# A nanobody against the acidic helix of an iron-chelate-transporting ATPase

Let's begin with a glutamate. It sits on an acidic helix of our target, an iron-chelate-transporting ATPase from Spirochaetales, and although it is charged, the nanobody meets it with backbone hydrogen bonds and hydrophobic side chains. Nobody has measured binding here: every structure and effect we discuss is a computed prediction.

Here is the target: MEADVRLSVERLTVGYHGKAVLSEICFSVHKGELFTLVGPNGSGKTTLLKALAGLTQPISGTILLDSKPITSYLSYERASKIGYVAQASSIHWPFTVYELVSQGRFPSRGWFGNERQEDRIAVEEALEITDLSGYRERLVTELSGGELQRVLIARSLAQKPELLILDEPISHLDIRYQITTMELLQKLISQGLSAVISLHDLNLASLYASTMSLVAKGCIVKHGTVQEVLRPEILQEAYTIDVEVTPHPEHPNLPMIYYHRQR

And here is the starting nanobody: EVQLLESGGGEVQPGGSLRLSCAASGFTFSGYAMHWYRQAPGKQREWVSTIAPKGRIFYAESVKGRFTISRDNAKNTLYLQMSSLRAEDTAVYYCARGFWIMPSSTVWGQGTLVTVKP

Structure prediction before any mutation:
């Protein structure tokens, strides 16, 4: 039971400047799981994800990573175990793809340490698994937003993380890049990665989530399977819009969400 | 179910050669990095070599130039050709499936013993 759990969250309250944004949060992320957070903008998803990554301190409650409190790890240990992938933004310095992905080795190697053979192997493997080997020498300033996002995922993988946390990693991308990024993440999950992702698009979340939590109104409104969470009454309450939920035409066990035009 | 079955171990004189095989089943072999590790009595498991899905190869310094890793994706088989064997190469050799960047998801074989007589 506990050996199968990657991350456990117990009565967690998170916020900003001591003001709670989400309160009394409880859930578990299992090994090999894509745990998906959904909810309206401003609902506290980023605040929660940063606390889960150990980047901010929660107001109260406990986060366990592999059955140990996240606070019991040294910061460099935590930084090597948890990869945090924010939504890509412009990078103005002309790193090569190899150089940017190599930054993932810095927590383990140190900022001024020499590159070791193990660092080169990790970087090359991260590039290969993300289909970026052909981009090695390409400048990151020349990449599309979707290509840059994939490079940032590769950088986090080069850390050799136990858990990948992705904060709206696809919301600004063309639909093609959104799909190919989600397919990449599914491939990584099938190969043993555990991940927590926030998604804006409910239909993409329906297609790709292992489990799902809906965050709204300062709490987790519903947690469970995609089918348990993506129900019209729950969505209407959380998003304050009318929606229909029907079976997906190709995956009838998965919900598909239709929106109504407002009058 | 994922299975890795090593074979080809045995006793050999110093300077001799052996070829280890690892038969793989239960997964898409061509999609994974494959590795050889070894463990001498009383020592920690030591990385020997890696071959990536697209064929990029890495060796530990202690075996570079003496060992050759290869894979046959049509037969789902990983190989280690060992030559110029030394007493310090005596160990149980393990086949492993996985990625360096996801070490906790590694699947191990049962091992095959290689003994280099003193």
């Amino acid at each position: 039971m506990e050996a199968d759990v990657r991350l456990s969250v117990e009565r967690l309250t998170v916020g900003y400047h001591g003001k709670a944004v989400l309160s009394e949060i409880c859930f578990s992320v299992h090994k090999g799981e894509l745990f998906t957070l959904v909810g309206p903008n401003g609902s506290g998803k980023t605040t929660l994800l940063k606390a889960l990554a150990g980047l901010t301190q929660p107001i109260s409650g406990t986060i366990l990573l592999d059955s140990k409190p996240i606070t019991s790890y040294l910061s460099y240990e935590r930084a090597s175990k948890i990869g945090y992938v924010a939504q890509a933004s412009s990078i103005h310095w002309p790193f090569t793809v190899y150089e940017l992905v190599s930054q993932g080795r810095f927590p383990s190697r140190g900022w001024f340490g020499n590159e070791r053979q193990e660092d080169r192997i990790a970087v090359e493997e991260a590039l290969e698994i993300t289909d970026l080997s052909g981009y090695r020498e390409r400048l990151v300033t020349e990449l599309s937003g979707g290509e840059l996002q994939r490079v940032l995922i590769a950088r986090s993988l080069a850390q050799k993380p136990e858990l990948l946390i992705l904060d709206e990693p696809i919301s600004h991308l063309d639909i093609r890049y959104q799909i190919t990024t989600m397919e990449l993440l599914q491939k990584l999950i099938s190969q043993g990665l555990s991940a927590v992702i926030s998604l804006h698009d409910l239909n993409l979340a329906s297609l790709y989530a292992s489990t799902m939590s809906l965050v709204a109104k300062g709490c987790i409104v519903k947690h469970g399977t995609v089918q348990e969470v993506l129900r019209p009454e729950i969505l209407q309450e959380a998003y304050t819009i009318d929606v229909e939920v029907t079976p997906h035409p190709e995956h009838p066990n998965l919900p598909m969400i239709y929106y109504h035009r407002q009058r | 179910e994922v299975q890795l079955l090593e074979s080809g171990g045995g006793e050999v004189q110093p300077g001799g050669s052996l070829r280890l095989s690892c038969a793989a089943s239960g997964f898409t072999f061509s999609g994974y990095a494959m590795h050889w590790y070894r463990q001498a009595p009383g020592k920690q498991r030591e990385w020997v070599s890696t071959i990536a899905p697209k064929g990029r190869i890495f060796y530990a310094e202690s075996v570079k130039g003496r060992f050759t890793i290869s894979r046959d994706n049509a037969k789902n088989t990983l190989y280690l050709q060992m030559s110029s064997l030394r007493a310090e190469d005596t160990a149980v050799y393990y086949c492993a499936r996985g990625f360096w960047i996801m070490p906790s998801s590694t699947v191990w074989g049962q091992g095959t013993l290689v003994t280099v007589k003193p």

Residues are numbered sequentially along each chain, without an antibody numbering scheme, and our glutamate is the target's Glu125. The binder's CDR3 loop gathers Phe99, Trp100 and Ile101 around it. CDR2 faces the target's Glu124 and Glu128, while CDR1 reaches Gln191 on another helix. Each mutant is made from, and compared with, the best design so far, which we'll call the template.

## CDR2 and the glutamates

We start in CDR2 with A52L, which is predicted to strengthen binding greatly. The binder's Ala52 only grazes the target's Glu128, whereas leucine lies against Glu124, Glu125 and Glu128. Glutamate has a hydrocarbon stalk beneath its charge, and leucine probably fills the space between those stalks. This mutant becomes the template.

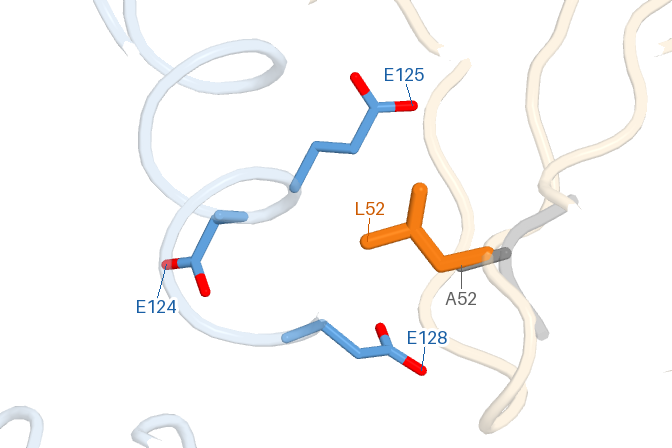
A52L beside the target's Glu124, Glu125 and Glu128, with the old side chain gray, the new one orange and target residues blue. Only one of the repeated predictions is pictured each time, with dashes for its possible hydrogen bonds; the text counts only contacts that most of the models share.

Next door, P53R is also predicted to strengthen binding. Proline simply rests on the target's Glu128. Arginine keeps that contact and adds a salt bridge, plus hydrogen bonds involving each partner's backbone, while the binder's Ile101 gains contact with the target's Ile129. These gains apparently outweigh having the target's positive Lys187 nearby. We carry Arg53 forward.

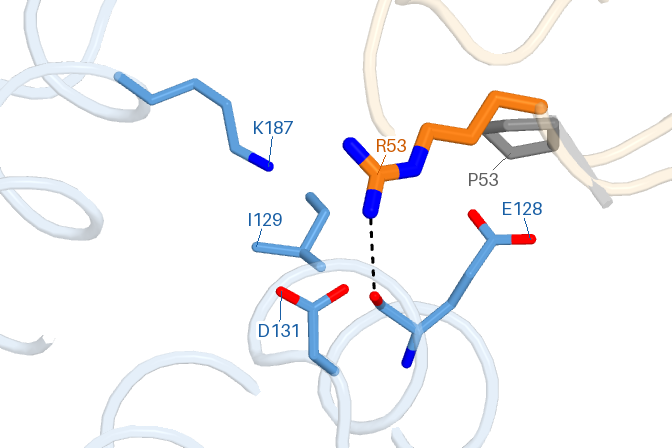
P53R with the target's Glu128, Ile129, Asp131 and Lys187.

## The aromatic pair in CDR3

With W100I, the prediction is much weaker binding. The binder's Trp100 spreads across the target's Glu118, Ile121, Ala122 and Lys160, and its ring nitrogen hydrogen-bonds to the backbone of Glu118. Isoleucine retains the main-chain bond to Glu125 but packs only against Ile121. It seems too small to cover this surface, and its side chain has no hydrogen-bond donor.

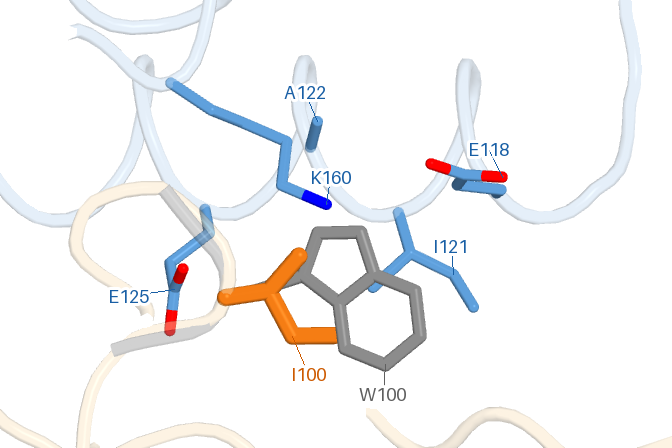
W100I among the target's Glu118, Ile121, Ala122, Glu125 and Lys160.

W100Q+S105N is predicted to weaken binding sharply. In the template, Trp100 is broadly engaged, while the binder's Ser105 just brushes the target's Gln191 and Gly192. The mutant cannot be placed reliably, so we have no new contacts to read. Losing the ring is the likelier cause, but we cannot separate the edits.

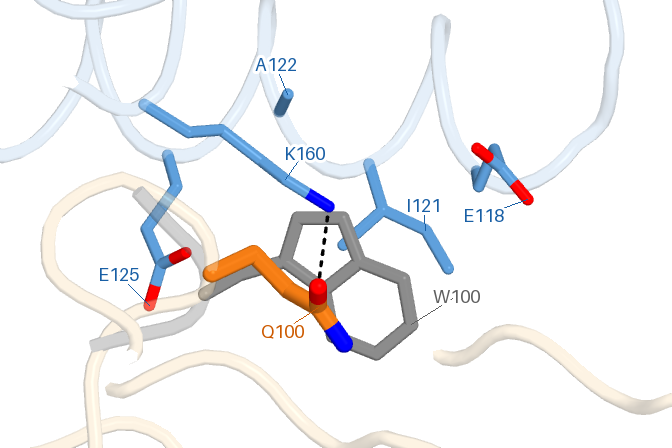
W100Q with the target's Glu118, Ile121, Ala122, Glu125 and Lys160.

Now take both aromatics together: F99L+W100L weakens predicted binding. Leu99 keeps phenylalanine's contacts with the target's Glu125, Ile129 and Gln191, but Leu100 holds only Glu125. Elsewhere, CDR2 loses some contact with Glu124 and Glu128, while the binder's Tyr32 and Met102 gain contacts around the target's Ser190 and Gln191, suggesting a small shift of the whole nanobody.

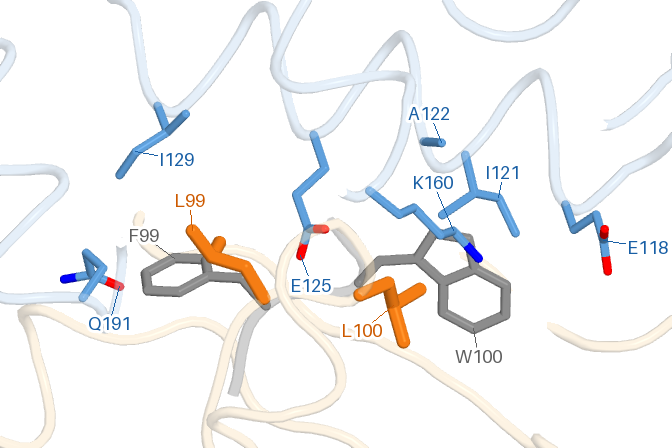
F99L+W100L with target residues including Glu118, Ile121, Glu125, Ile129 and Gln191.

W100L alone is predicted to weaken binding greatly. Leucine touches the target's Ile121 and Glu125 but gives up Glu118, Ala122 and Lys160, and a new hydrogen bond from the binder's Ser104 to the target's Arg6 evidently cannot compensate. Since the double mutant suffers less, F99L may soften the loss, though that tells us little about how it would behave beside tryptophan.

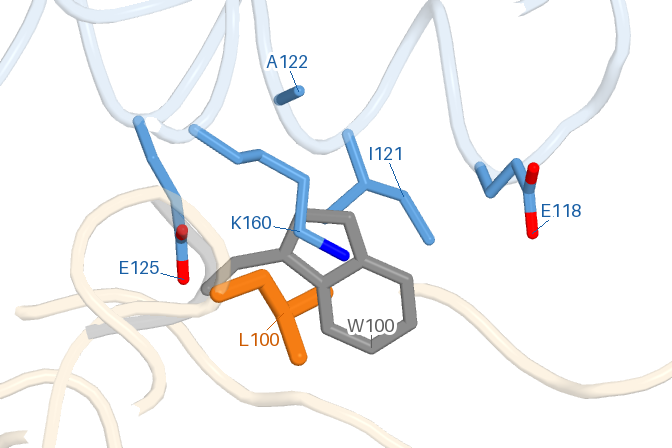
W100L beside the target's Glu118, Ile121, Ala122, Glu125 and Lys160.

F99Y adds a hydroxyl, and predicted binding weakens steeply. Tyrosine still meets the target's Glu125 and Ile129 and even hydrogen-bonds to Glu128. However, it leaves Gln191, and the binder's Trp100 loses its bond to the Glu118 backbone. Perhaps accommodating the hydroxyl nudges the loop out of place: a new hydrogen bond can cost more than it returns. The template keeps both its original aromatics.

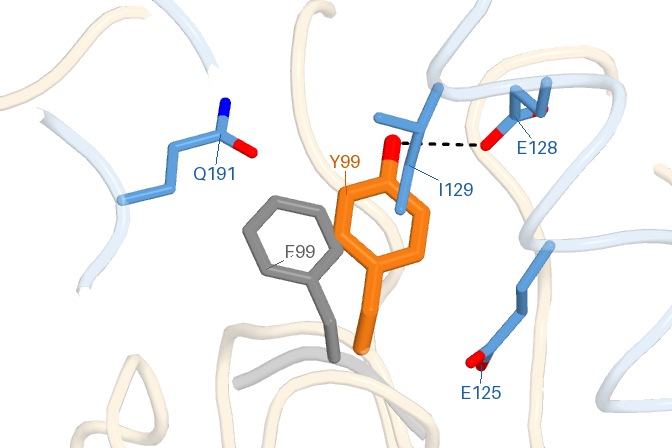
F99Y among the target's Glu125, Glu128, Ile129 and Gln191.

## CDR1 and CDR2 on the flanks

For Y32L+L52V, we get a large predicted weakening. In the template, Tyr32 leans on the target's Gln191, and Leu52 on Glu124 and Glu125. Both replacements are smaller and might leave gaps, but the mutant has no trustworthy bound arrangement, and we cannot assign the loss to either edit.

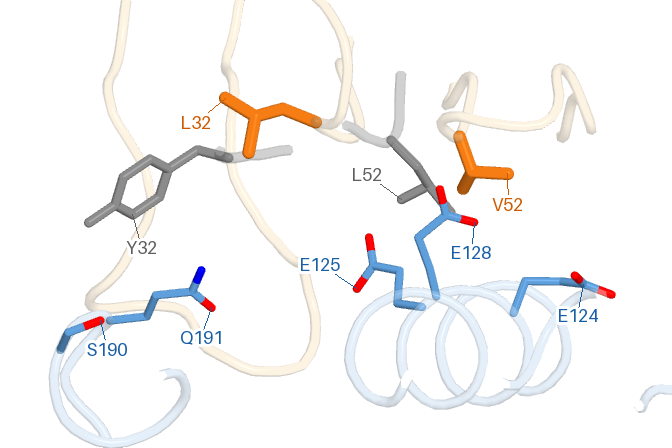
Y32L+L52V with the target's Glu124, Glu125, Glu128, Ser190 and Gln191.

G31D+R56K is predicted to strengthen binding. Gly31 hardly reaches the target's Gln191, whereas Asp31 bonds to it through the main chain and forms a salt bridge with the target's Lys187. Lys56 behaves like the arginine it replaces, pairing with Glu124 while lying near the target's positive Arg136. The new contacts point toward Asp31, although neither edit is tested alone. Both enter the template.

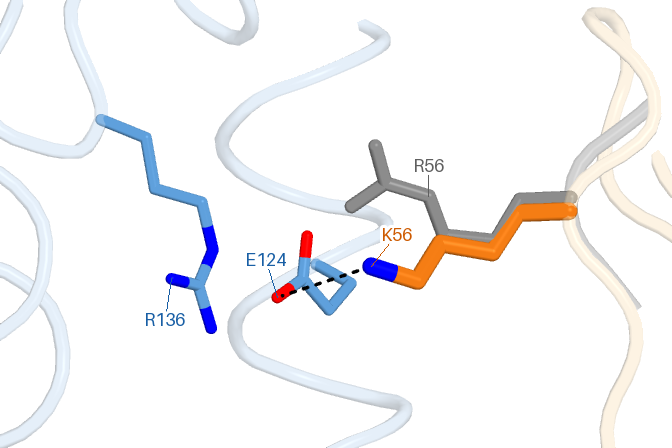
R56K beside the target's Glu124 and Arg136.

Under K54E+F58L, binding is expected to weaken substantially. The binder's Lys54 rests on the target's Glu128 and bonds to it through the backbone; Glu54 scarcely reaches it, plausibly because like charges repel. Leu58 keeps phenylalanine's partners, Ile121 and Glu124. Farther off, the binder's Asp31 loses its hold on Lys187 and Gln191. Charge reversal is a natural suspect, but the smaller side chain at 58 may contribute.

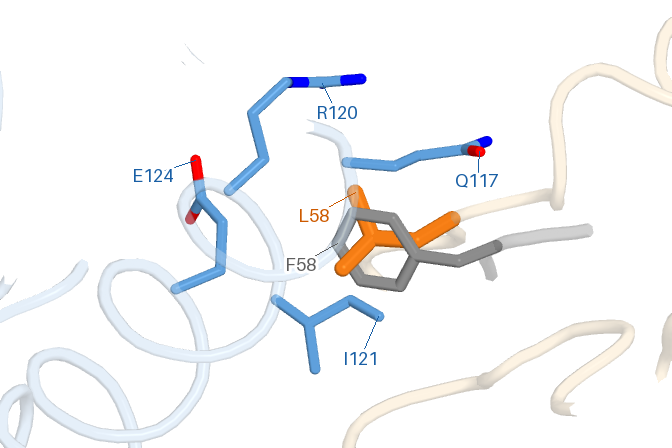
F58L with the target's Gln117, Arg120, Ile121 and Glu124.

## The surface around the target's Glu125

I101V leaves predicted binding essentially unchanged. The binder's Ile101 nestles among the target's Ala122, Glu125, Ala126, Ile129, Leu157 and Lys160. Valine, a carbon shorter, keeps Ala122, Leu157, Lys160 and the backbone bond to Glu125, which appears to be enough. With no gain, the template retains isoleucine.

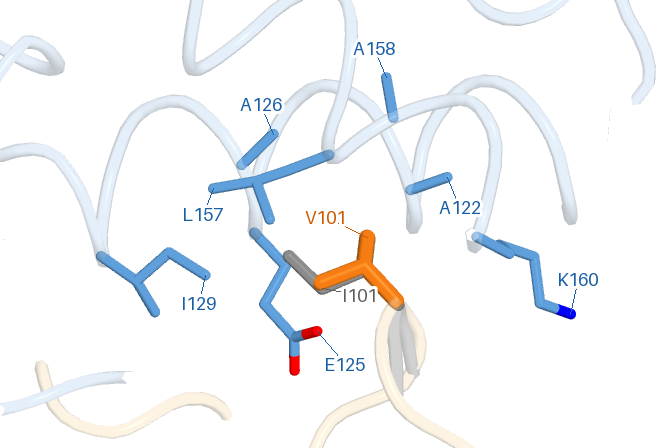
I101V among target residues including Ala122, Glu125, Ile129, Leu157 and Lys160.

Back in CDR2, L52K is predicted to weaken binding severely. Leucine lies among the target's Glu124, Glu125 and Glu128, so you might expect a positive charge to be welcome. Yet the mutant finds no dependable position on the target, leaving no contacts to explain the result. One reading is that this spot needs leucine's nonpolar shape more than a countercharge.

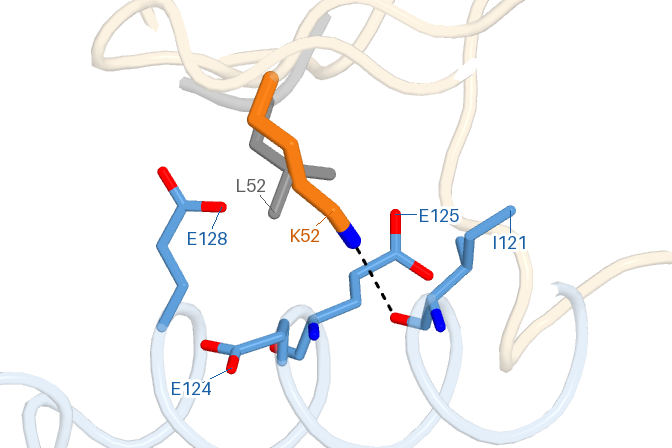
L52K beside the target's Ile121, Glu124, Glu125 and Glu128.

Putting lysine into CDR3, with W100K, weakens modelled binding. Lys100 retains the target's Ile121 and the backbone bond to Glu125, but loses tryptophan's contacts with Glu118, Ala122 and Lys160. It forms no salt bridge despite the nearby acids. A flexible chain is presumably a poor substitute for a broad, flat ring.

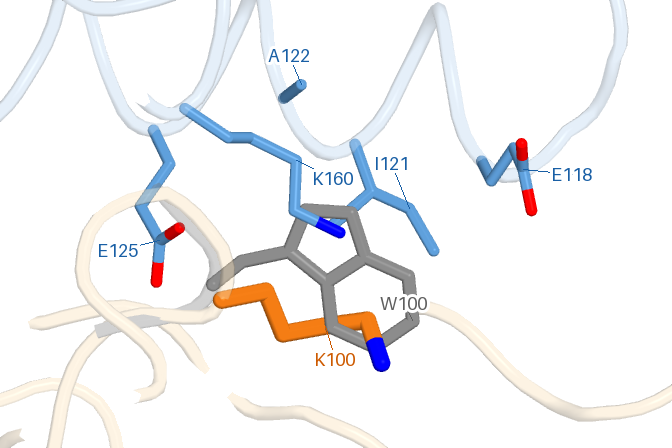
W100K with the target's Glu118, Ile121, Ala122, Glu125 and Lys160.

W100V is likewise predicted to weaken binding. Valine touches the target's Ile121, Ala122 and Glu125 but misses Glu118 and Lys160, and the binder's Ile101 also lets go of Lys160. Being hydrophobic does not seem sufficient without tryptophan's reach.

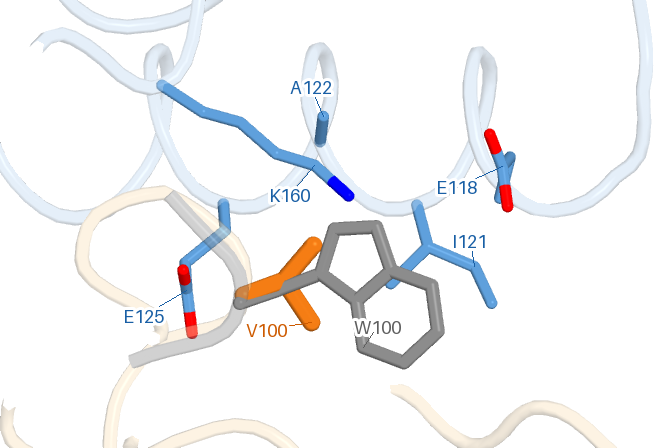
W100V among the target's Glu118, Ile121, Ala122, Glu125 and Lys160.

The pair F58R+I101R gives far weaker computed binding. In the template, Phe58 covers the target's Ile121 and Glu124, and Ile101 occupies a largely nonpolar recess beside Lys160. No credible complex emerges for the mutant. Burying a long, charged arginine in either place could be costly, but we cannot tell which edit matters more.

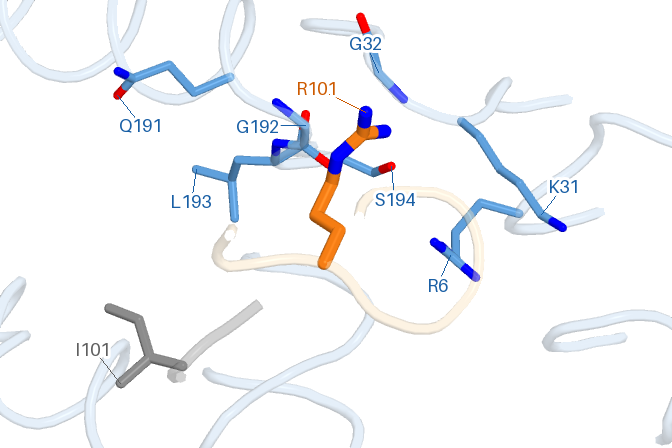
I101R, with the mutant laid onto the template's pose, and target residues including Arg6, Gln191, Gly192 and Leu193.

W100I, now on the template carrying Asp31 and Lys56, is again predicted to weaken binding, plainly though less steeply than before. Isoleucine contacts the target's Ile121 and Glu125, abandoning Glu118, Ala122 and Lys160, and the binder's Ile101 loses the target's Ile129. The contacts do not clearly explain the milder penalty. Trp100 stays.

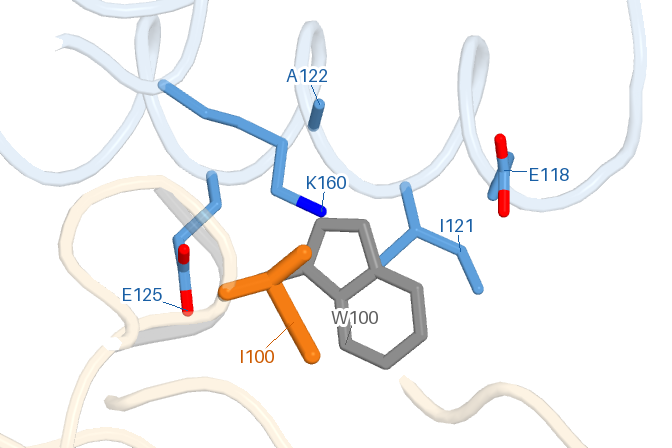
W100I beside the target's Glu118, Ile121, Ala122, Glu125 and Lys160.

## The interface as a whole

The best design of the series carries G31D+A52L+P53R+R56K. Its interface is modelled with confidence, and it is predicted to bind far more strongly than the starting nanobody.

Here is its sequence: EVQLLESGGGEVQPGGSLRLSCAASGFTFSDYAMHWYRQAPGKQREWVSTILRKGKIFYAESVKGRFTISRDNAKNTLYLQMSSLRAEDTAVYYCARGFWIMPSSTVWGQGTLVTVKP

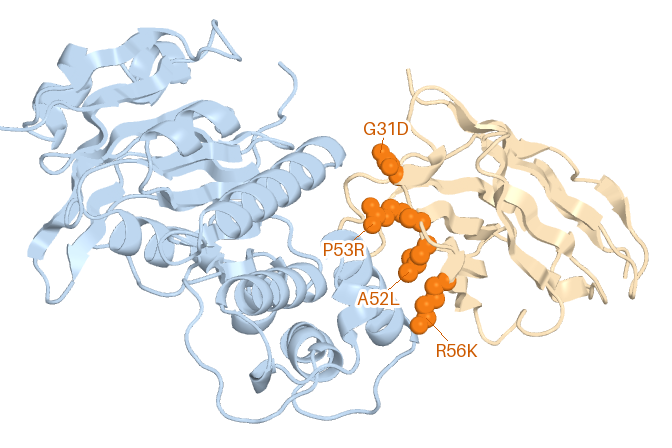
The whole final complex, with the target pale blue, the binder pale orange and side chains that differ from the start as orange spheres.

So what does this target want? At the centre, the predictions favor a CDR3 that offers its backbone to the target's Glu125 and hydrophobic side chains to the surface around it. Binder position 100 calls for tryptophan, with its broad ring and its bond to the Glu118 backbone; every replacement tried fares worse. Position 99 prefers phenylalanine to tyrosine, and position 101 accepts isoleucine or valine.

In CDR2, they favor leucine at 52 against the glutamate stalks, with positive residues around it: arginine at 53 for the target's Glu128, and lysine or arginine at 56 for Glu124. On the less direct evidence of paired edits, they also favor keeping the binder's Tyr32, Lys54 and Phe58, and placing aspartate at 31 opposite the target's Lys187.

The predictions discourage shrinking the side chains at 52 or 100, adding a hydroxyl at 99 and, more tentatively, putting an acid at 54. They also argue against charging the hydrophobic positions simply because the helix is acidic. The favored binder packs nonpolar side chains around the middle of this site and makes its salt bridges along the rim.